Biochemist: The target is a globin family protein from Acrobeloides nanus, or possibly one domain of it: MNSLSKYLYNIGERHVKFAARGFKPEYWDIFQDAIEYSLTDHIATLEDFDEKQKADAIAAWRKLALYVITHLKRGFNDLMAKENHHKH

The starting nanobody, numbered sequentially along its chain, is: QVQLQESGGGLVQPGGSLRLSCAASGDLSGVLGMGWYRQAPGHQRELVAVKGNYRLIKYTESVKGRFTISRDNARKMVYLQMNSLKPEDTAVYYCNALELDLAGGGIGFIPYWGQGTQVTVSS

Here is the predicted structure of the unmutated complex.
Amino acid sequence: MNSLSKYLYNIGERHVKFAARGFKPEYWDIFQDAIEYSLTDHIATLEDFDEKQKADAIAAWRKLALYVITHLKRGFNDLMAKENHHKH
Amino acid sequence: QVQLQESGGGLVQPGGSLRLSCAASGDLSGVLGMGWYRQAPGHQRELVAVKGNYRLIKYTESVKGRFTISRDNARKMVYLQMNSLKPEDTAVYYCNALELDLAGGGIGFIPYWGQGTQVTVSS
Repeated sequence: MNSLSKYLYNIGERHVKFAARGFKPEYWDIFQDAIEYSLTDHIATLEDFDEKQKADAIAAWRKLALYVITHLKRGFNDLMAKENHHKH
Repeated sequence: QVQLQESGGGLVQPGGSLRLSCAASGDLSGVLGMGWYRQAPGHQRELVAVKGNYRLIKYTESVKGRFTISRDNARKMVYLQMNSLKPEDTAVYYCNALELDLAGGGIGFIPYWGQGTQVTVSS
């Protein structure tokens, strides 16, 4: 596991403590949706790039967003599963 | 900053339909998504449906095919069409809006809730 993926995983784990304060697992999906919207919208406004360059940029940023969200969710879900197992 | 007001709850027979409405007001510019949760006596508040600003639509498994979330962004309204209602759908239904909070240097979220509207499905 590289240092970026480990860092994101740890951030995901740290969000488990917020579950008692109302953090919901679906918040990760809502955040991913918002990131994808913002990136697509911003790239669409760039005037120095042609349509192929914009499509390539959107594809690249989408992969990065997926990577980030995947590791955040993994850290959160893995720790939630461990805590539920110990509680019976 | 965000105020939510639900309406449309009531008493209905099994198999019936209801349409819940949620009026939003205030500054919605930081809101990432809106949805519906429900809470039955003796249970925790659970997700029913959520709709993001872009592509996300998500339902809890027990309501798929029966419930439909929709949004009218111009009117700042969120709706939940509930068809084929069952006694187990009986709960207080809450409108929810989720705001992104980056002020603490991390990834945070601020949920806003309405006061709830009762849905009772009884034979």

How does it sit?

Structural biologist: All structures and effects here are predictions, with no binding measurements behind them. The nanobody's CDR2 backbone hydrogen-bonds to target Asp33, while its Tyr54 rests against target Glu36 and Tyr37. Binder Leu32 and CDR3 cover a hydrophobic patch comprising target Phe23, Tyr27, Ile30 and Phe31. The nanobody's own Tyr37, in the framework, hydrogen-bonds to target Glu26.

Biochemist: What about isoleucine in place of Gly33 in CDR1, with phenylalanine in place of Leu98 in CDR3?

Structural biologist: This variant is expected to reduce affinity. Gly33 grazes target Ile30 and Leu98 lies against target Tyr27 and Ile30, but the variant cannot be placed reliably. Either larger side chain might crowd that spot.

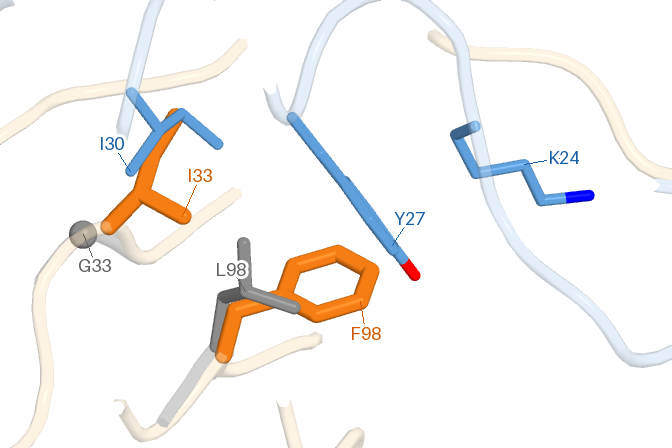
Ile33 and Phe98 overlaid on the earlier pose near target Tyr27 and Ile30, with old side chains gray, new ones orange and target residues blue. Each close-up shows one of several predicted models, with close polar atoms joined by dashes; the discussion ignores those that don't recur across predictions.

Biochemist: And leucine in place of Lys58 in CDR2?

Structural biologist: Predicted affinity is essentially unchanged, so the starting design remains the current lead. Leucine still touches target Asp29 but gives up lysine's salt bridge, suggesting that this charge pair adds little.

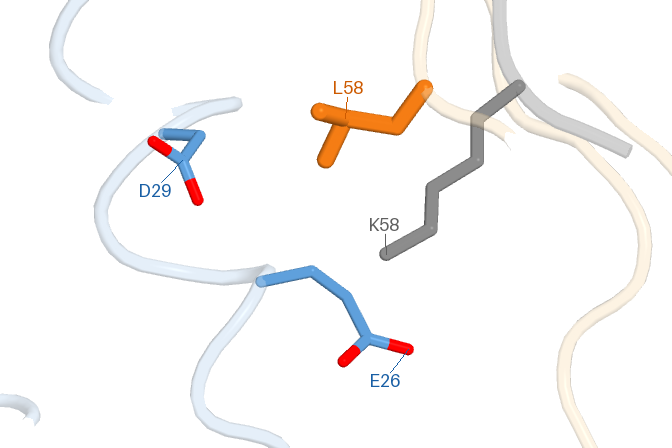
Leucine in place of Lys58, beside target Glu26 and Asp29.

Biochemist: Glutamate in place of Tyr54, in the same loop?

Structural biologist: That is expected to reduce affinity sharply. Tyrosine's backbone bond to target Asp33 and its contacts with target Glu36 and Tyr37 give way to an uncertain pose. Those acidic neighbours plausibly repel another negative charge.

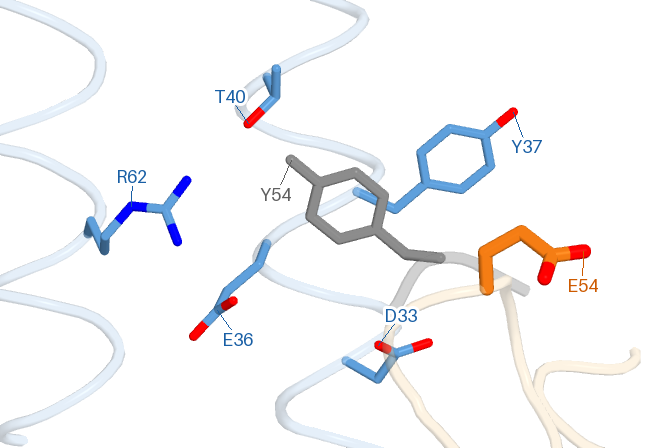
Glu54 overlaid on the earlier pose, near target Asp33, Glu36 and Tyr37.

Biochemist: Histidine in place of Tyr54, with glutamate in place of Phe109 in CDR3?

Structural biologist: Affinity is expected to stay about level. Histidine, also a flat ring, preserves tyrosine's contacts. Glu109 keeps target Phe23 and Tyr27 but loses Phe31, as do binder Leu100 and Ile107. The contacts don't explain why this costs so little.

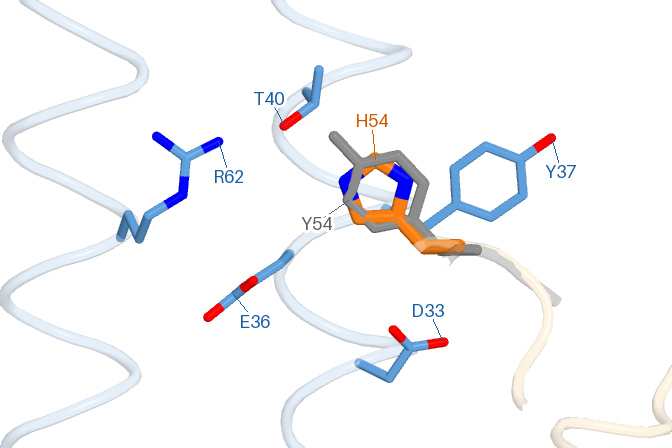
Histidine in place of Tyr54, near target Asp33, Glu36 and Tyr37.

Biochemist: Phenylalanine in place of Leu32 in CDR1, plus glycine in place of Tyr54?

Structural biologist: Together they are expected to reduce affinity. Leu32 normally meets target Ile30, Phe31 and Ala34, and here no dependable pose emerges. Extra bulk at 32 or the missing ring at 54 could be responsible.

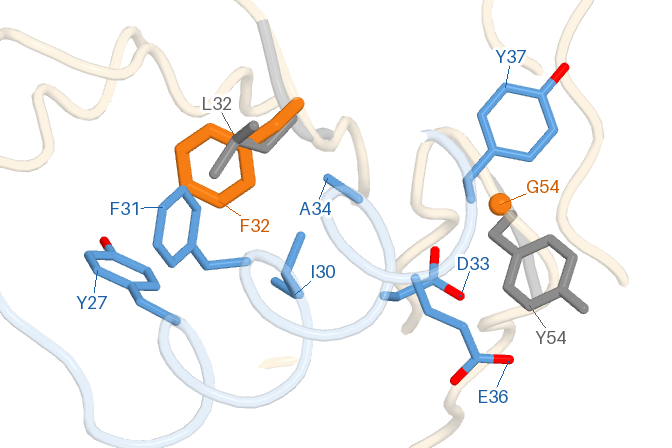
Phe32 and Gly54 in place of leucine and tyrosine, with target Ile30, Phe31, Ala34 and Tyr37.

Biochemist: Serine in place of Leu32?

Structural biologist: This swap is expected to enhance affinity, and it becomes the current lead. Serine only brushes target Ile30 and Ala34 and leaves Phe31, while binder Tyr54 gains target Thr40. Perhaps a smaller residue lets the neighbouring loops settle better.

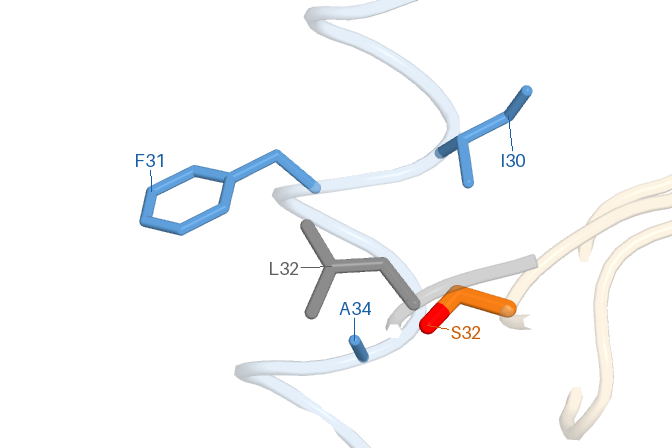
Serine in place of Leu32, near target Ile30, Phe31 and Ala34.

Biochemist: On that lead, serine in place of both Gly33 in CDR1 and Gly106 in CDR3?

Structural biologist: The pair is expected to reduce affinity. Ser33 meets target Ile30 more fully than glycine does, while Ser106 loses a faint touch on target Arg21. Either loop may need glycine's small size or backbone freedom.

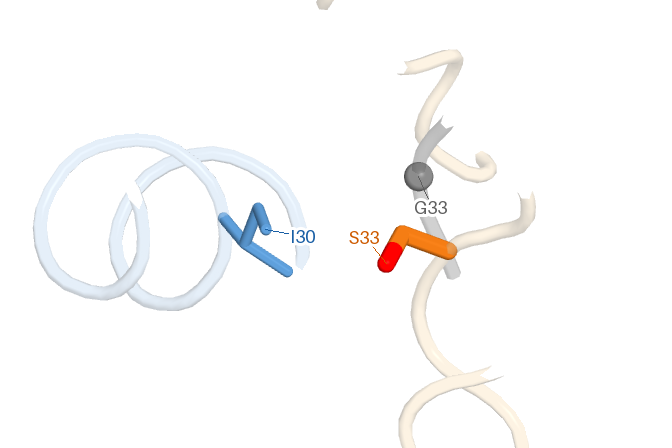
Serine in place of Gly33, beside target Ile30.

Biochemist: Aspartate in place of Gly52 in CDR2, and tyrosine in place of Phe109?

Structural biologist: Expect these to reduce affinity greatly. Gly52 skims target Asp33 and Phe109 nestles among target Phe23, Tyr27 and Phe31, whereas the variant's placement is unreliable. An acid beside Asp33 or a hydroxyl among those rings could each be costly.

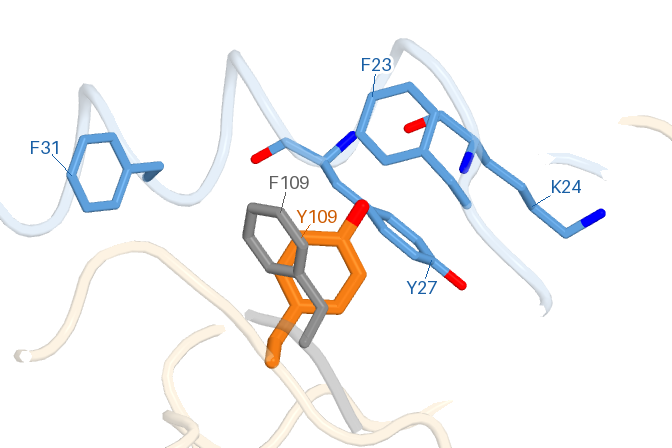
Tyr109 overlaid on the earlier pose, near target Phe23, Tyr27 and Phe31.

Biochemist: Histidine in place of Tyr54, with tryptophan in place of Pro111 in CDR3?

Structural biologist: This too is expected to reduce affinity greatly. No trustworthy pose replaces the lead's, where Tyr54 hydrogen-bonds to target Thr40 and Pro111 grazes target Tyr27. Histidine's earlier tolerance points toward the bulky tryptophan, though the background differs.

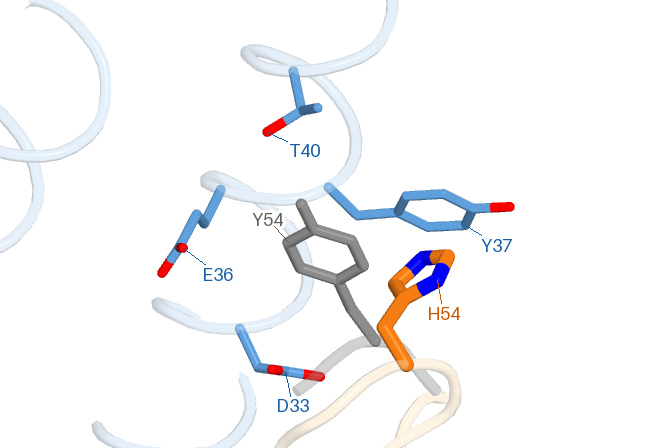
His54 overlaid on the earlier pose, near target Glu36, Tyr37 and Thr40.

Biochemist: Leucine in place of Val50 in CDR2, and tyrosine in place of Ile107 in CDR3?

Structural biologist: These are expected to enhance affinity, and both enter the current lead. Leu50 keeps target Ile30 and adds Glu26. In the preceding lead, Ile107 touches target Phe18 and Phe23. Tyrosine adds Arg21, Gly22 and Tyr27, and hydrogen-bonds to the target's loop backbone from Arg21 to Phe23. A ring with a polar tip seems suited to that mixed surface, although either swap may contribute.

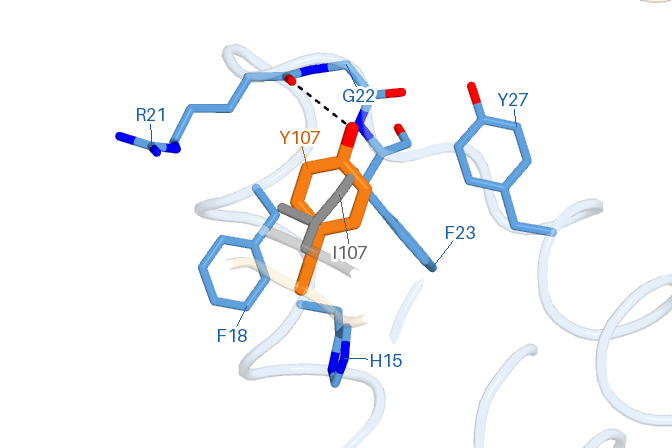
Tyrosine in place of Ile107, with target Phe18, Arg21, Gly22, Phe23 and Tyr27.

Biochemist: Arginine in place of Tyr54 and isoleucine in place of Leu56, both in CDR2?

Structural biologist: They are expected to reduce affinity substantially. Arg54 retains only target Tyr37, and Ile56 loses leucine's hold on target Asp29, Ile30 and Asp33. The backbone bonds from binder positions 54 to 56 to Asp33 disappear, and a new salt bridge there from binder Arg55 apparently cannot compensate.

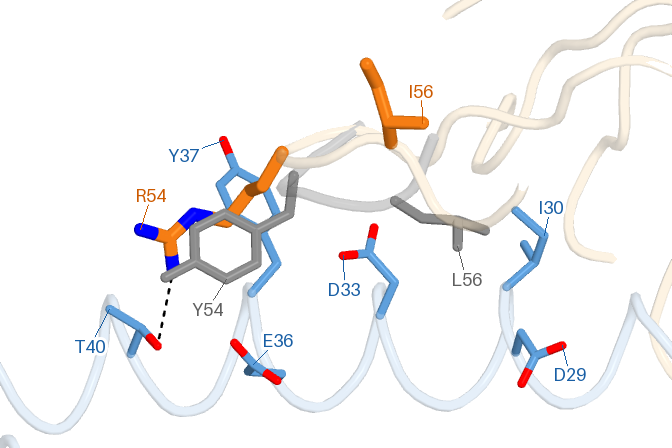
Arg54 and Ile56 in place of tyrosine and leucine, near target Ile30, Asp33 and Tyr37.

Biochemist: Methionine in place of Leu50, with threonine in place of Tyr107?

Structural biologist: That combination is expected to reduce affinity. Met50 keeps target Ile30 but drops Glu26. Thr107 touches only target Arg21 and Phe23, and is probably too short to make tyrosine's hydrogen bonds with the loop.

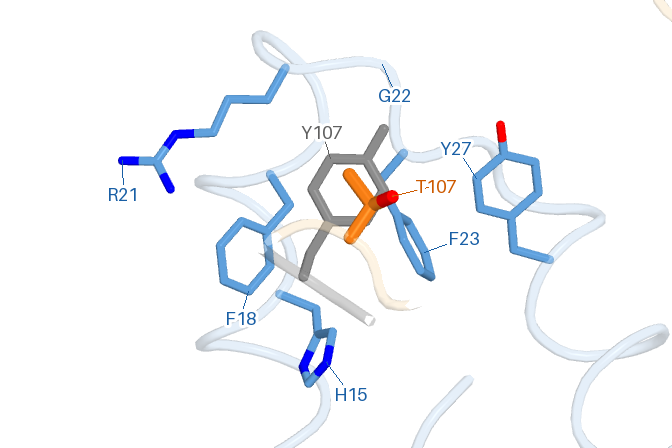
Threonine in place of Tyr107, near target Phe18, Arg21 and Phe23.

Biochemist: Serine in place of Tyr54, and tyrosine in place of Phe109?

Structural biologist: The variant is expected to reduce affinity steeply. Ser54 keeps the backbone bond to target Asp33 but loses Glu36 and Thr40. Tyr109 gives up target Phe23, Trp28 and Phe31, touching Tyr27 and Ile30. Both ends of the interface change, so the cause is ambiguous.

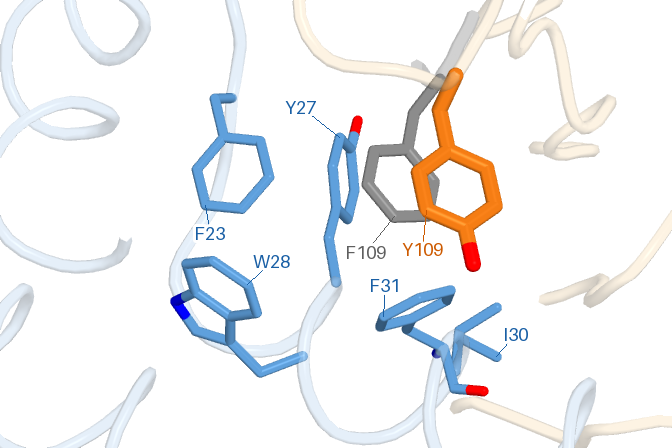
Tyrosine in place of Phe109, with target Phe23, Tyr27, Trp28, Ile30 and Phe31.

Biochemist: Serine in place of Arg55 in CDR2, with leucine in place of Pro111?

Structural biologist: These are expected to reduce affinity. Ser55 keeps the bond to target Asp33 and removes a like charge near target Arg62, while Leu111 leans on target Gly22 and Tyr27. However, binder Tyr107 loses its bonds to target Gly22 and Phe23, perhaps because leucine displaces it.

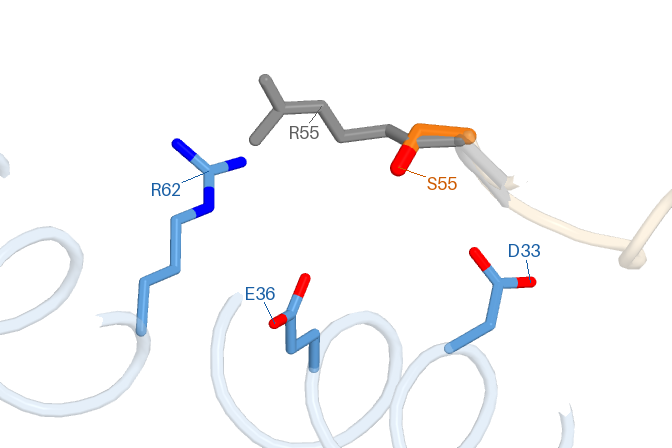
Serine in place of Arg55, near target Asp33, Glu36 and Arg62.

Biochemist: Arginine in place of Gly30 in CDR1, and isoleucine in place of Phe109?

Structural biologist: The pair is expected to enhance affinity and is carried into the current lead. Neither residue at 30 consistently touches the target. Ile109 keeps target Tyr27 and Phe31 while releasing Phe23 and Trp28, and binder Arg55 gains a salt bridge to target Glu36. Isoleucine may fit more easily, or arginine may favor a generally acidic face, but the contacts don't settle it.

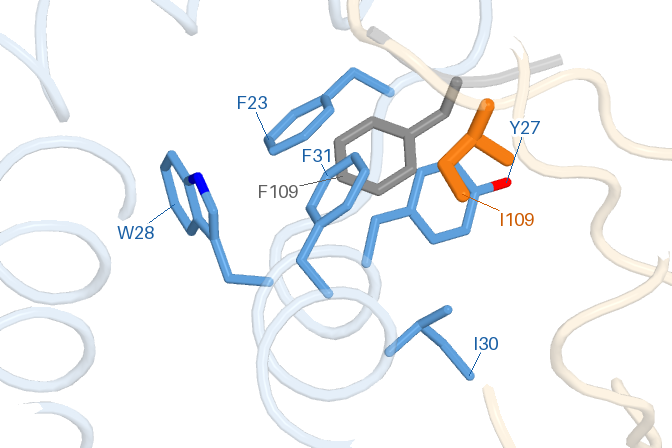
Isoleucine in place of Phe109, near target Phe23, Tyr27, Trp28 and Phe31.

Biochemist: Valine in place of Leu50 and isoleucine in place of Tyr107, restoring the starting residues?

Structural biologist: Reverting them is expected to reduce affinity markedly. Val50 loses target Glu26, and Ile107 abandons the target's loop for Trp28 and Phe31. Binder Ile109 also loses target Phe31, suggesting that CDR3 shifts without its tyrosine.

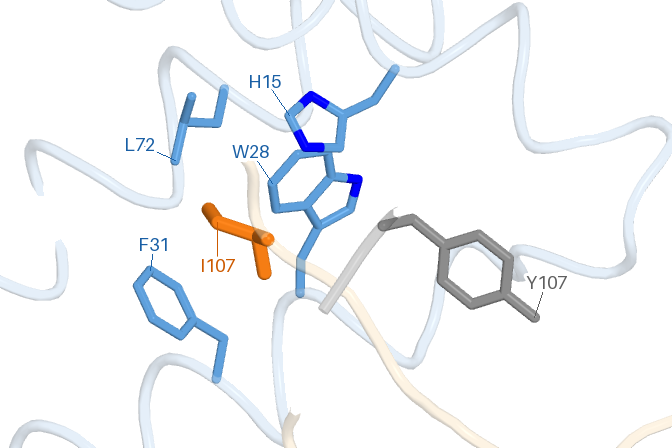
Isoleucine in place of Tyr107 near target Trp28 and Phe31, with the old binder laid onto the new pose.

Biochemist: Phenylalanine in place of Leu102 in CDR3?

Structural biologist: No appreciable change in affinity is expected, and the current lead stands. The ring turns a glancing touch on target Phe31 into fuller contact, but more contact there seems to add little.

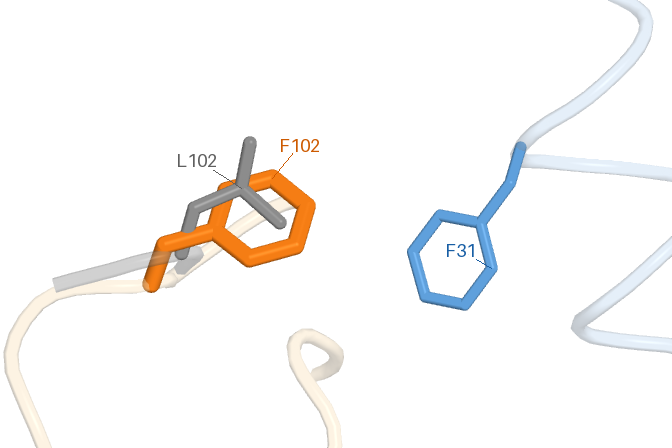
Phenylalanine in place of Leu102, beside target Phe31.

Biochemist: Serine in place of Gly52, with isoleucine in place of Tyr107?

Structural biologist: This is expected to reduce affinity heavily. Ser52 gains a hydrogen bond to target Asp33, but binder Asn53 loses its own. Ile107 again moves to target Trp28 and Phe31. Since Leu50 is retained, suspicion grows around the missing tyrosine, though serine may share the blame.

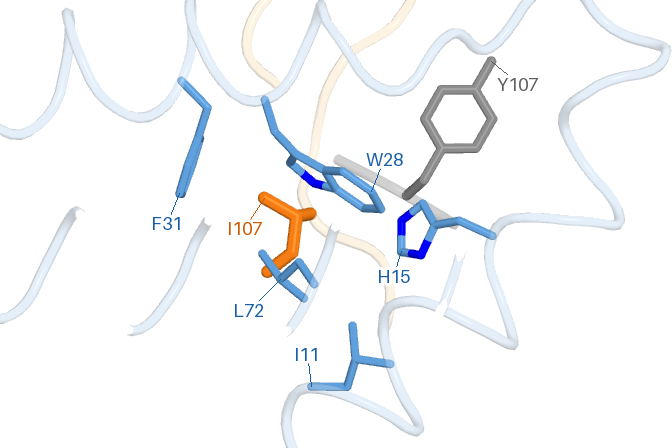
Isoleucine in place of Tyr107 near target His15, Trp28 and Phe31, with the old binder laid onto the new pose.

Biochemist: Proline in place of Gly106, and arginine in place of Tyr107?

Structural biologist: They are expected to reduce affinity severely. Gly106 only skims target Arg21, whereas Pro106 meets target Phe23, Trp28 and Phe31. Arg107 touches target His15 and Phe18 without bonding to the loop backbone. The new hydrophobic contacts apparently cannot replace that anchor.

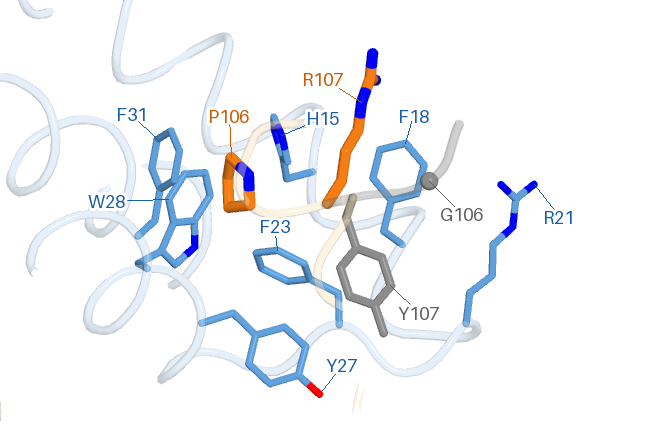
Pro106 and Arg107 in place of glycine and tyrosine, near target His15, Phe18, Phe23 and Phe31.

Biochemist: Which design comes out best overall?

Structural biologist: The one carrying Arg30, Ser32, Leu50, Tyr107 and Ile109. It has a confidently modelled interface and is expected to enhance affinity greatly over the start: QVQLQESGGGLVQPGGSLRLSCAASGDLSRVSGMGWYRQAPGHQRELVALKGNYRLIKYTESVKGRFTISRDNARKMVYLQMNSLKPEDTAVYYCNALELDLAGGGYGIIPYWGQGTQVTVSS

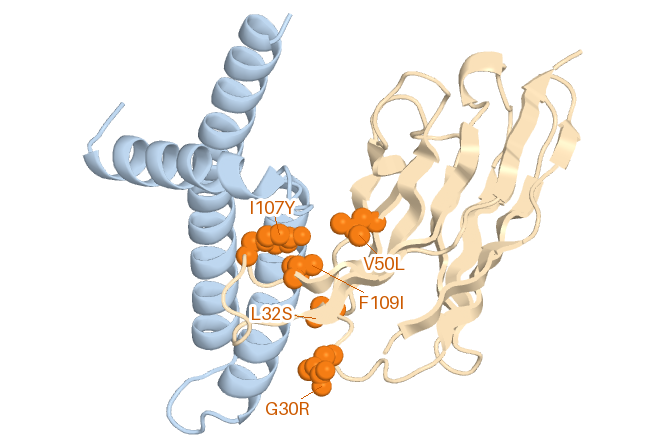
The final complex, with the target pale blue, the binder pale orange and side chains that differ from the start as orange spheres.

Biochemist: So what does this target want from a binder?

Structural biologist: The predictions favor two anchors. One is the CDR2 backbone, from 53 to 56, bonded to target Asp33, with glycine at 52, leucine at 56 and a ring at 54 against target Glu36 and Tyr37. The other is Tyr107, bonded to the target's loop from Arg21 to Phe23. Between them, they favor medium-sized aliphatic side chains at 50, 98 and 109 over target Tyr27, Ile30 and Phe31, and a small residue at 32. Binder Tyr37 holds target Glu26 alongside, while positions 58 and 102 look more forgiving.

They disfavor acid near target Asp33 and Glu36, replacing Tyr107, tyrosine at 109, and enlarging Gly33, Gly106 or Pro111. Apart from glutamate at 54, those warnings come from paired swaps, so each is an inference.